The starting design is a 93-residue minibinder that sits against phage lysozyme using its second and third helices and its C-terminal tip.

Target sequence: MCATPEIWAAMKVCNGPRQDILISMAYQMGVKGLAKFANTLAFITAGNYTGAAAGMLTSTWAQQTPARAKRHAEVMRTGSFVAYQSVF

Starting binder: SDVDGLNEEQIPRRFKEAAKKIIALMKAHKKAQAKKDAGEGESPEALEAKMKKLVRRLQKSVKLAIRLQKKSKNKAKYALFLRIAKIFLMATA

Co-folded model of the target and the binder:
């Protein structure tokens, strides 16, 4: 994550749950794949978590795993794990 | 088995073992998807079924670990383990 300045900038403004979502996405698509979410990362860095969550849902990743992406976007939007209440 | 009388020290090891299996199945799934037009190897559907079973087992382990943390005098002992395990669950469920 240190190798990608845009990811670092986003991580620095995130709380724990939002950081964990970015780590989860990096596991799923790799750090290079996460780096391609430039608009989403810029929204996060600007503190616009609702815009970031919407951007996550317009991706090929969201089309391939829609239920997971929806839960991830809710964690990003809210900064909480409420969307994972039944999972944890 | 899941009922082997696990103690607090065994829970991180079981999670690590399950996470390694899930990561390996995710890699195999990607490889099988790339080869599906060649018709070789274990099908992506069969690998997905194996992965779902492991994810369900991981989910059970996380729920158990949360209960153990609530009862523990040393809640911080579970914190890193639960954070990592929750990230794996989110990435695979």
């Amino acid at each position: 994550m240190c190798a990608t300045p845009e990811i670092w900038a986003a991580m620095k403004v995130c709380n724990g749950p939002r950081q964990d979502i970015l780590i989860s996405m990096a596991y799923q698509m790799g750090v290079k794949g996460l780096a391609k979410f430039a608009n989403t990362l810029a929204f996060i860095t600007a503190g616009n978590y609702t815009g970031a969550a919407a951007g996550m849902l317009t991706s090929t990743w969201a089309q391939q795993t829609p239920a997971r992406a929806k839960r991830h976007a809710e964690v990003m939007r809210t900064g909480s794990f409420v969307a994972y209440q039944s999972v944890f | 088995s899941d009922v082997d009388g696990l103690n607090e020290e065994q829970i991180p090891r079981r999670f690590k073992e399950a996470a390694k299996k899930i990561i390996a199945l995710m890699k195999a799934h990607k490889k099988a998807q790339a080869k599906k037009d060649a018709g070789e190897g274990e099908s992506p559907e069969a690998l997905e079924a194996k992965m779902k079973k492991l994810v369900r087992r991981l989910q059970k382990s996380v729920k158990l670990a949360i209960r153990l943390q609530k009862k523990s005098k040393n809640k911080a002992k579970y914190a890193l383990f639960l954070r990592i395990a929750k990230i794996f669950l989110m990435a695979t469920a």

On binder helix 3, M90 nestles among target D20, I21, F81, Y84 and F88, while I87 lies against target D20, I23 and S24. Helix 2 meets the target's C-terminal residues, and the backbone at the binder's tip hydrogen-bonds to target R68 and R71. All structures and binding effects here are computed estimates, with no experiment behind them. Each variant is compared with its parent, the best design so far.

Q59V with R83M ranks far lower than the starting design. Binder Q59 rests on target V87 and hydrogen-bonds to the backbone there and at S86; binder R83 hydrogen-bonds to target Q19 and forms a salt bridge with D20. The nonpolar replacements only graze target V87 and D20. The lost polar bonds probably explain the drop, though the edits cannot be judged separately.

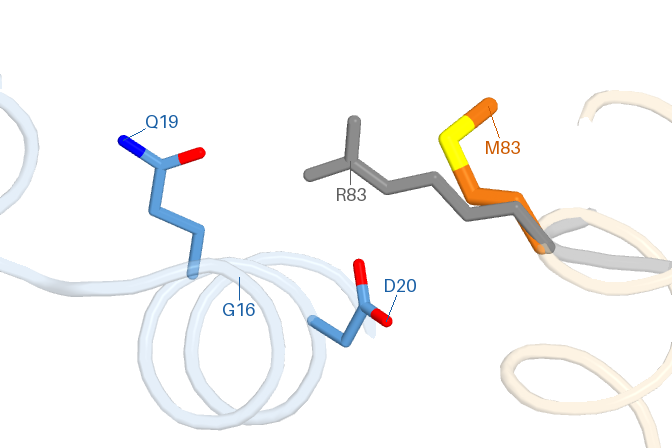
R83M beside target G16, Q19 and D20, with the old side chain gray, the new one orange and target residues blue. The close-ups each come from a single predicted structure, whose polar contacts are dashed; the discussion ignores those that don't recur across predictions.

I87H is predicted to be severely damaging. The parent's isoleucine covers target D20, I23 and S24, whereas the variant has no reliable placement. A flat, polar ring may fit this helical surface less well than a branched hydrocarbon.

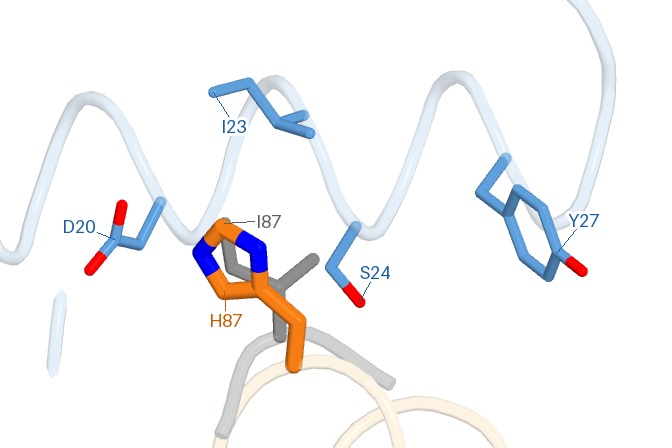
I87H with target D20, I23, S24 and Y27.

Together, I87L and M90N are expected to reduce affinity sharply. The complex becomes too uncertain to assign new contacts. Leucine reshapes one hydrophobic side chain, while asparagine puts a short amide where methionine reaches the target's aromatic residues. Either could be responsible.

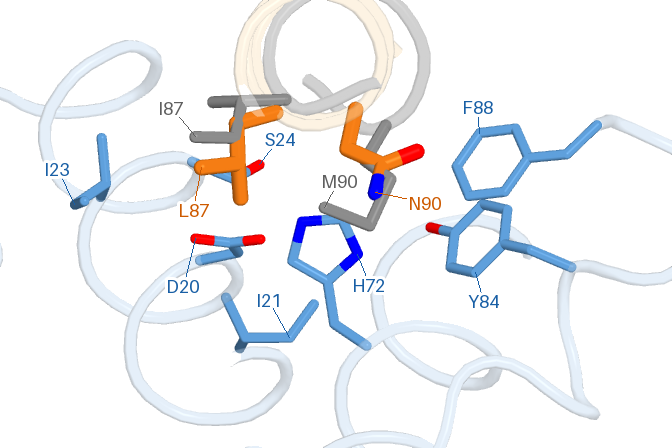
M90N and I87L laid onto the parent's pose, near target D20, I21, I23, S24, Y84 and F88.

M90H on its own ranks far below the parent. No dependable binding arrangement emerges, suggesting that the pocket lined by target I21, F81, Y84 and F88 prefers flexible, nonpolar methionine to a rigid, polar ring.

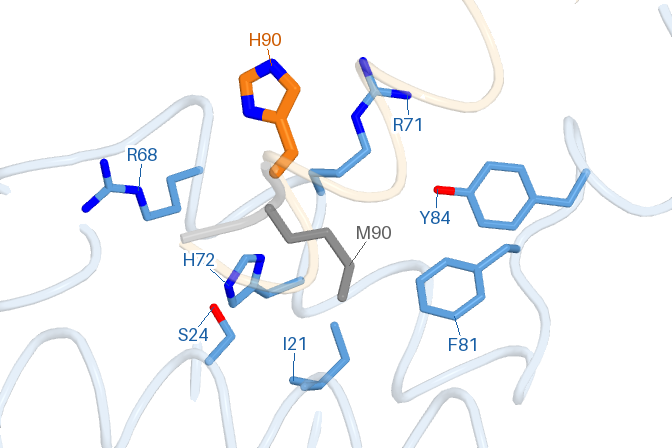
M90H among target residues including I21, H72, F81 and Y84.

For L89K, the prediction is a large loss of affinity. Binder L89 leans on target V87 and F88, and with lysine the binder's position is unresolved. Placing a charge against these hydrophobic groups is a likely cost.

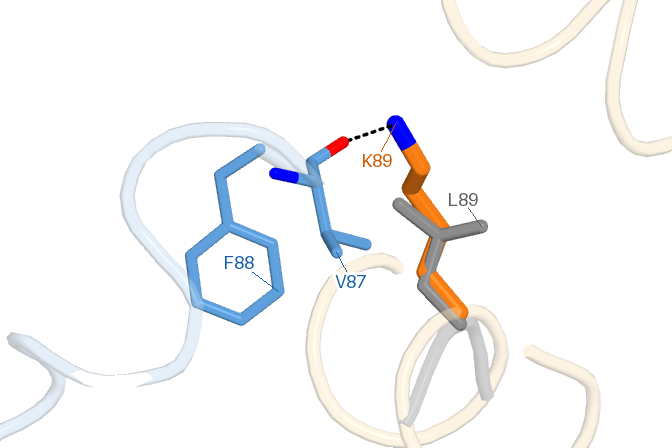
L89K next to target V87 and F88.

The pair I87N and L89V is predicted to be highly damaging. The parent's side chains cover the target around I23 and V87, but the variant cannot be placed with confidence. Added polarity at binder position 87 and shorter reach at 89 could both loosen that packing.

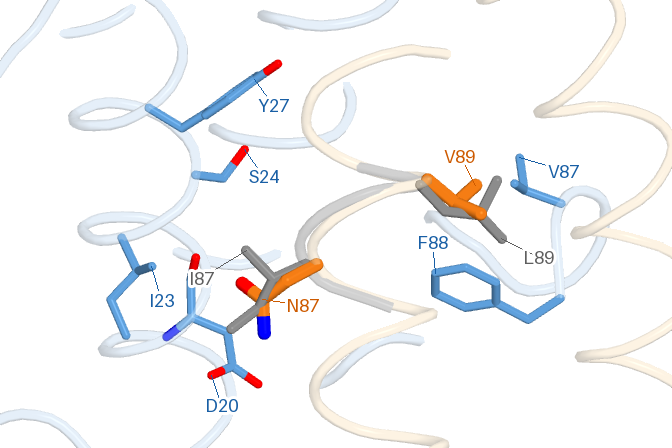
I87N and L89V with target D20, I23, S24, Y27, V87 and F88.

F88S with A91L ranks lower. Serine gives up the contact between binder F88 and target Y27. Binder L91 reaches that tyrosine and keeps alanine's contacts with target Q28 and R68. Elsewhere, binder K86, M90 and A93 gain packing, but I66 leaves target F88, and binder Q59 and T92 lose hydrogen bonds to target S86 and R68, respectively. The gains apparently fail to cover the losses, and neither edit can be singled out.

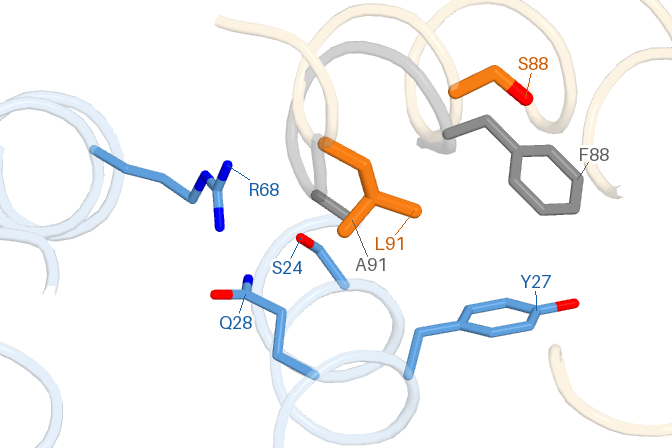
A91L and F88S near target S24, Y27, Q28 and R68.

I66F is expected to reduce affinity. On helix 2, isoleucine sits against target F88, which the new phenylalanine hardly reaches despite its size. Shape seems to matter more here than hydrophobic bulk.

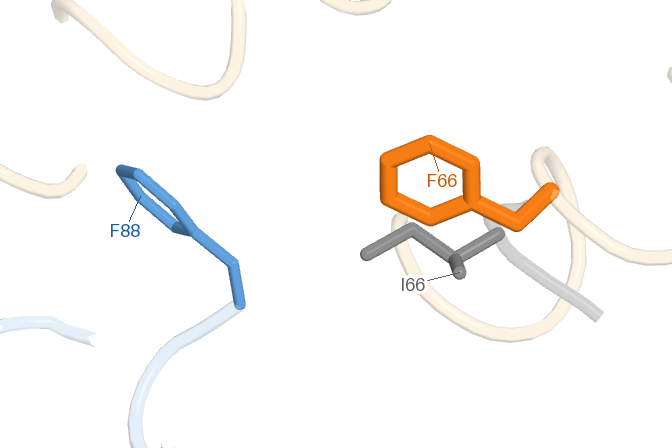
I66F beside target F88.

N7S is predicted to be tolerated, ranking about level with the parent. This binder loop position has no lasting contact with the target in either form, and the edit is not kept.

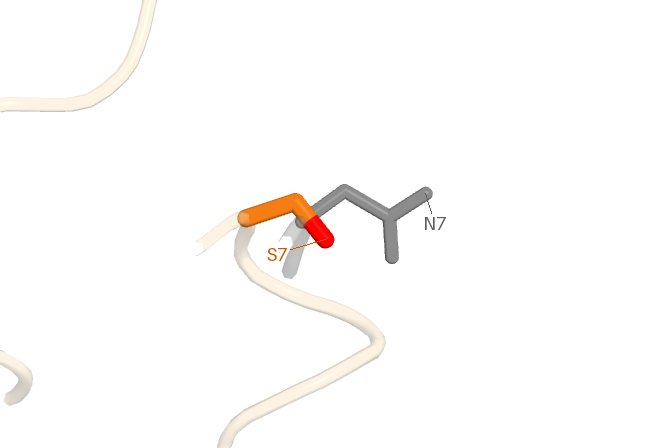
N7S, with no target residue close enough to show.

With I87W, the design ranks far lower. Isoleucine's fit against target D20, I23 and S24 gives way to an uncertain complex. Taken with the histidine variant, this suggests that the site accommodates rings poorly, even a largely hydrophobic one.

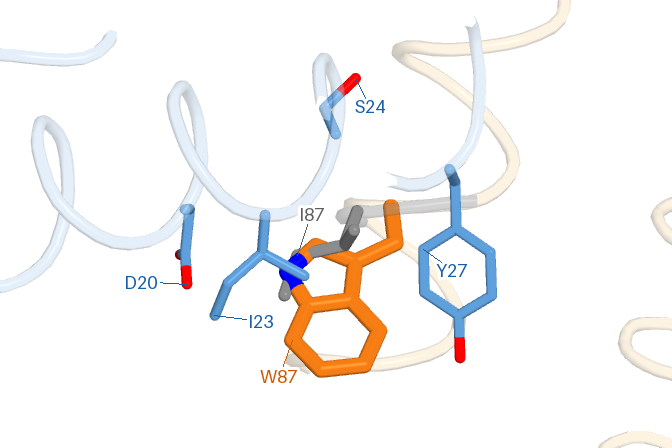
I87W with target D20, I23, S24 and Y27.

T92D is expected to reduce affinity greatly. Its backbone still hydrogen-bonds to target R68, but no salt bridge appears. Binder A93 loses its bond to target R71, and binder Q59 loses its bond to target S86 and its packing on V87. An unpaired negative charge at the C-terminal end of helix 3 may unsettle the helix and its seating.

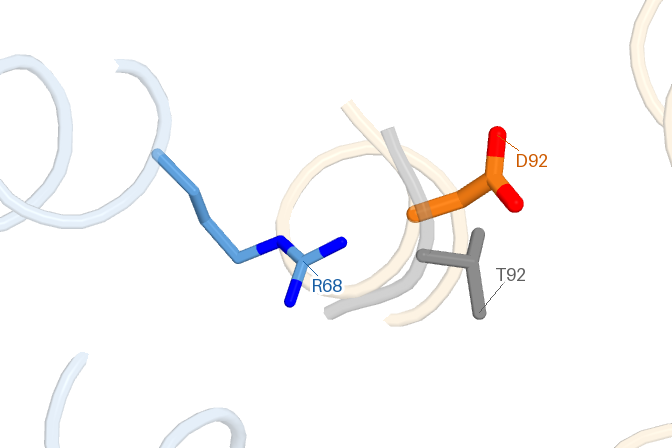
T92D beside target R68.

T92V ranks higher and becomes the parent. The backbone bond to target R68 is unchanged, so the contacts do not explain the gain. Valine resembles threonine with a methyl in place of the hydroxyl; alongside the aspartate result, this suggests a preference for lower polarity here.

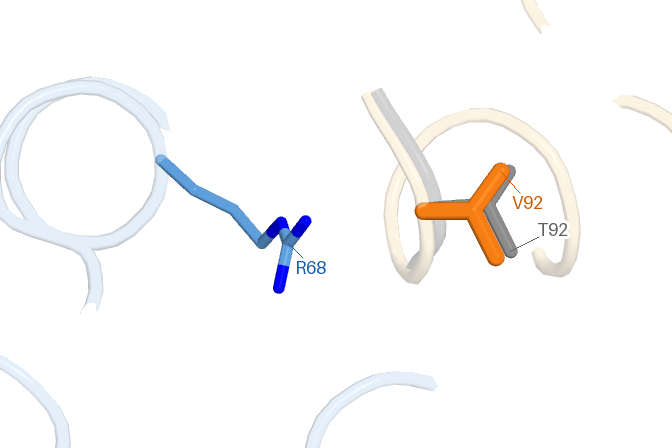
T92V beside target R68.

P12F and K30M, added to that parent, are expected to enhance affinity substantially, and both carry forward. Neither helix 1 position holds a steady target contact beforehand. Now M30 lies against target Y27, joined by binder M26 and H29, with H29 also hydrogen-bonding to it. Meanwhile, binder I66, F88 and L89 lose their packing on target F88, Y27 and V87, respectively. Methionine suits an aromatic surface, so recruiting helix 1 plausibly helps. Binder F12 makes no persistent contact, but an indirect contribution cannot be excluded.

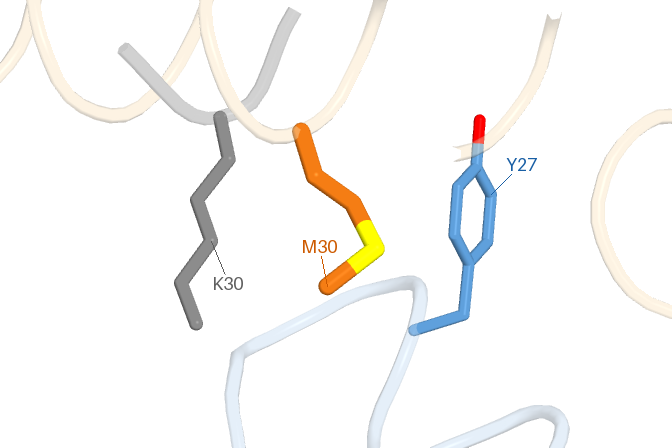
K30M near target Y27, with the old binder laid onto the new pose.

A32V is predicted to be advantageous and joins the parent. Neither alanine nor valine at this helix 1 position engages the target steadily. Binder Q59 and K63 gain hydrogen bonds to the backbone of target S86, and binder I66 returns to target F88, while binder M26 and H29 release target Y27. The benefit looks indirect, perhaps through a shift in how the helices sit together.

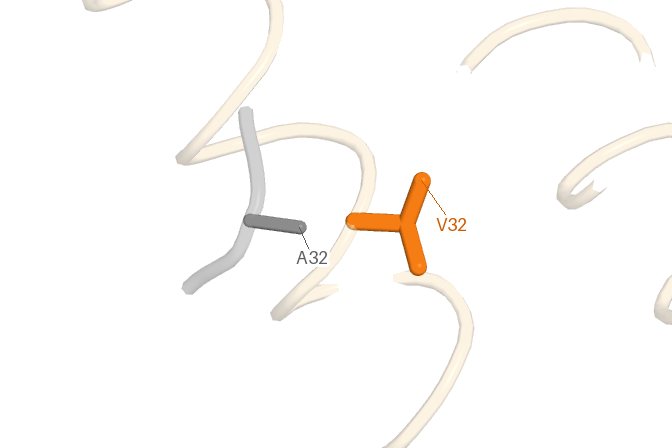
A32V, with the old binder laid onto the new pose and no target residue near enough to show.

M90K ranks far below this parent. Methionine's packing among target I21, F81, Y84 and F88 is replaced by no trustworthy arrangement. Lysine is similarly long and flexible, so its charge is the likely problem, consistent with the other polar replacements at this position.

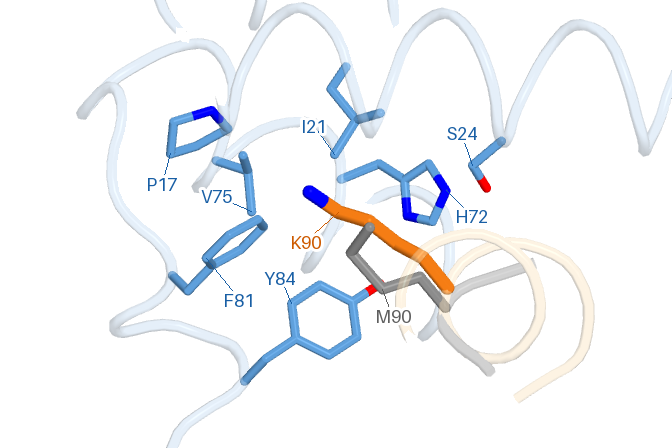
M90K laid onto the parent's pose, among target residues including I21, H72, V75, F81 and Y84.

Combining K63Q with R83L is predicted to be strongly damaging. Binder Q63 stays against target F88 and moves the hydrogen bond from the backbone of target S86 to that of V87. Binder L83 merely brushes target D20, losing the salt bridge and the bond to target Q19. Both variants that remove R83 fall steeply, which implicates the arginine, although neither changes it alone.

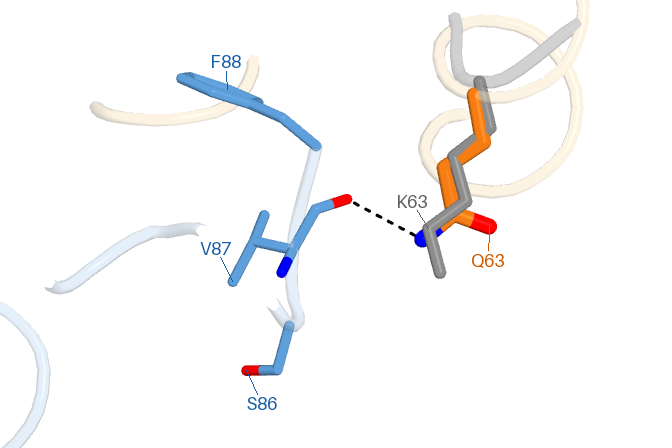
K63Q with target S86, V87 and F88.

The best design overall carries P12F, K30M, A32V and T92V. It ranks far higher than the start, and its interface is predicted with confidence.

Final binder: SDVDGLNEEQIFRRFKEAAKKIIALMKAHMKVQAKKDAGEGESPEALEAKMKKLVRRLQKSVKLAIRLQKKSKNKAKYALFLRIAKIFLMAVA

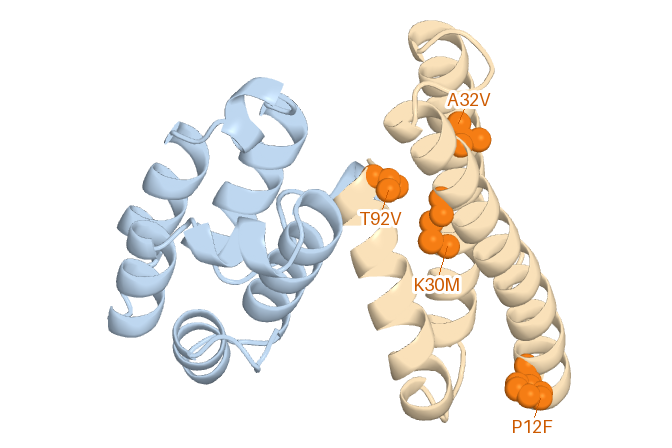
The whole final complex, with the target pale blue, the binder pale orange and side chains that differ from the start as orange spheres.

Against this target, the predictions favor a closely fitted hydrophobic face on binder helix 3: methionine at 90 for the aromatic pocket, isoleucine at 87 against the helix bearing target I23, and leucine at 89 over target V87 and F88. Binder I66 supports that face from helix 2. Around it, they favor keeping the polar anchors: binder R83 at target Q19 and D20, binder Q59 and K63 at the target's C-terminal backbone, and the binder tip's backbone at target R68 and R71. The evidence for those polar side chains comes only from paired edits, as does that for methionine at binder position 30, next to target Y27. Valine is favored at binder positions 32 and 92, apparently for indirect reasons. The binder changes to avoid are polar or charged residues at 90, lysine at 89, rings at 66 or 87, aspartate at 92 and, probably, loss of the R83 salt bridge.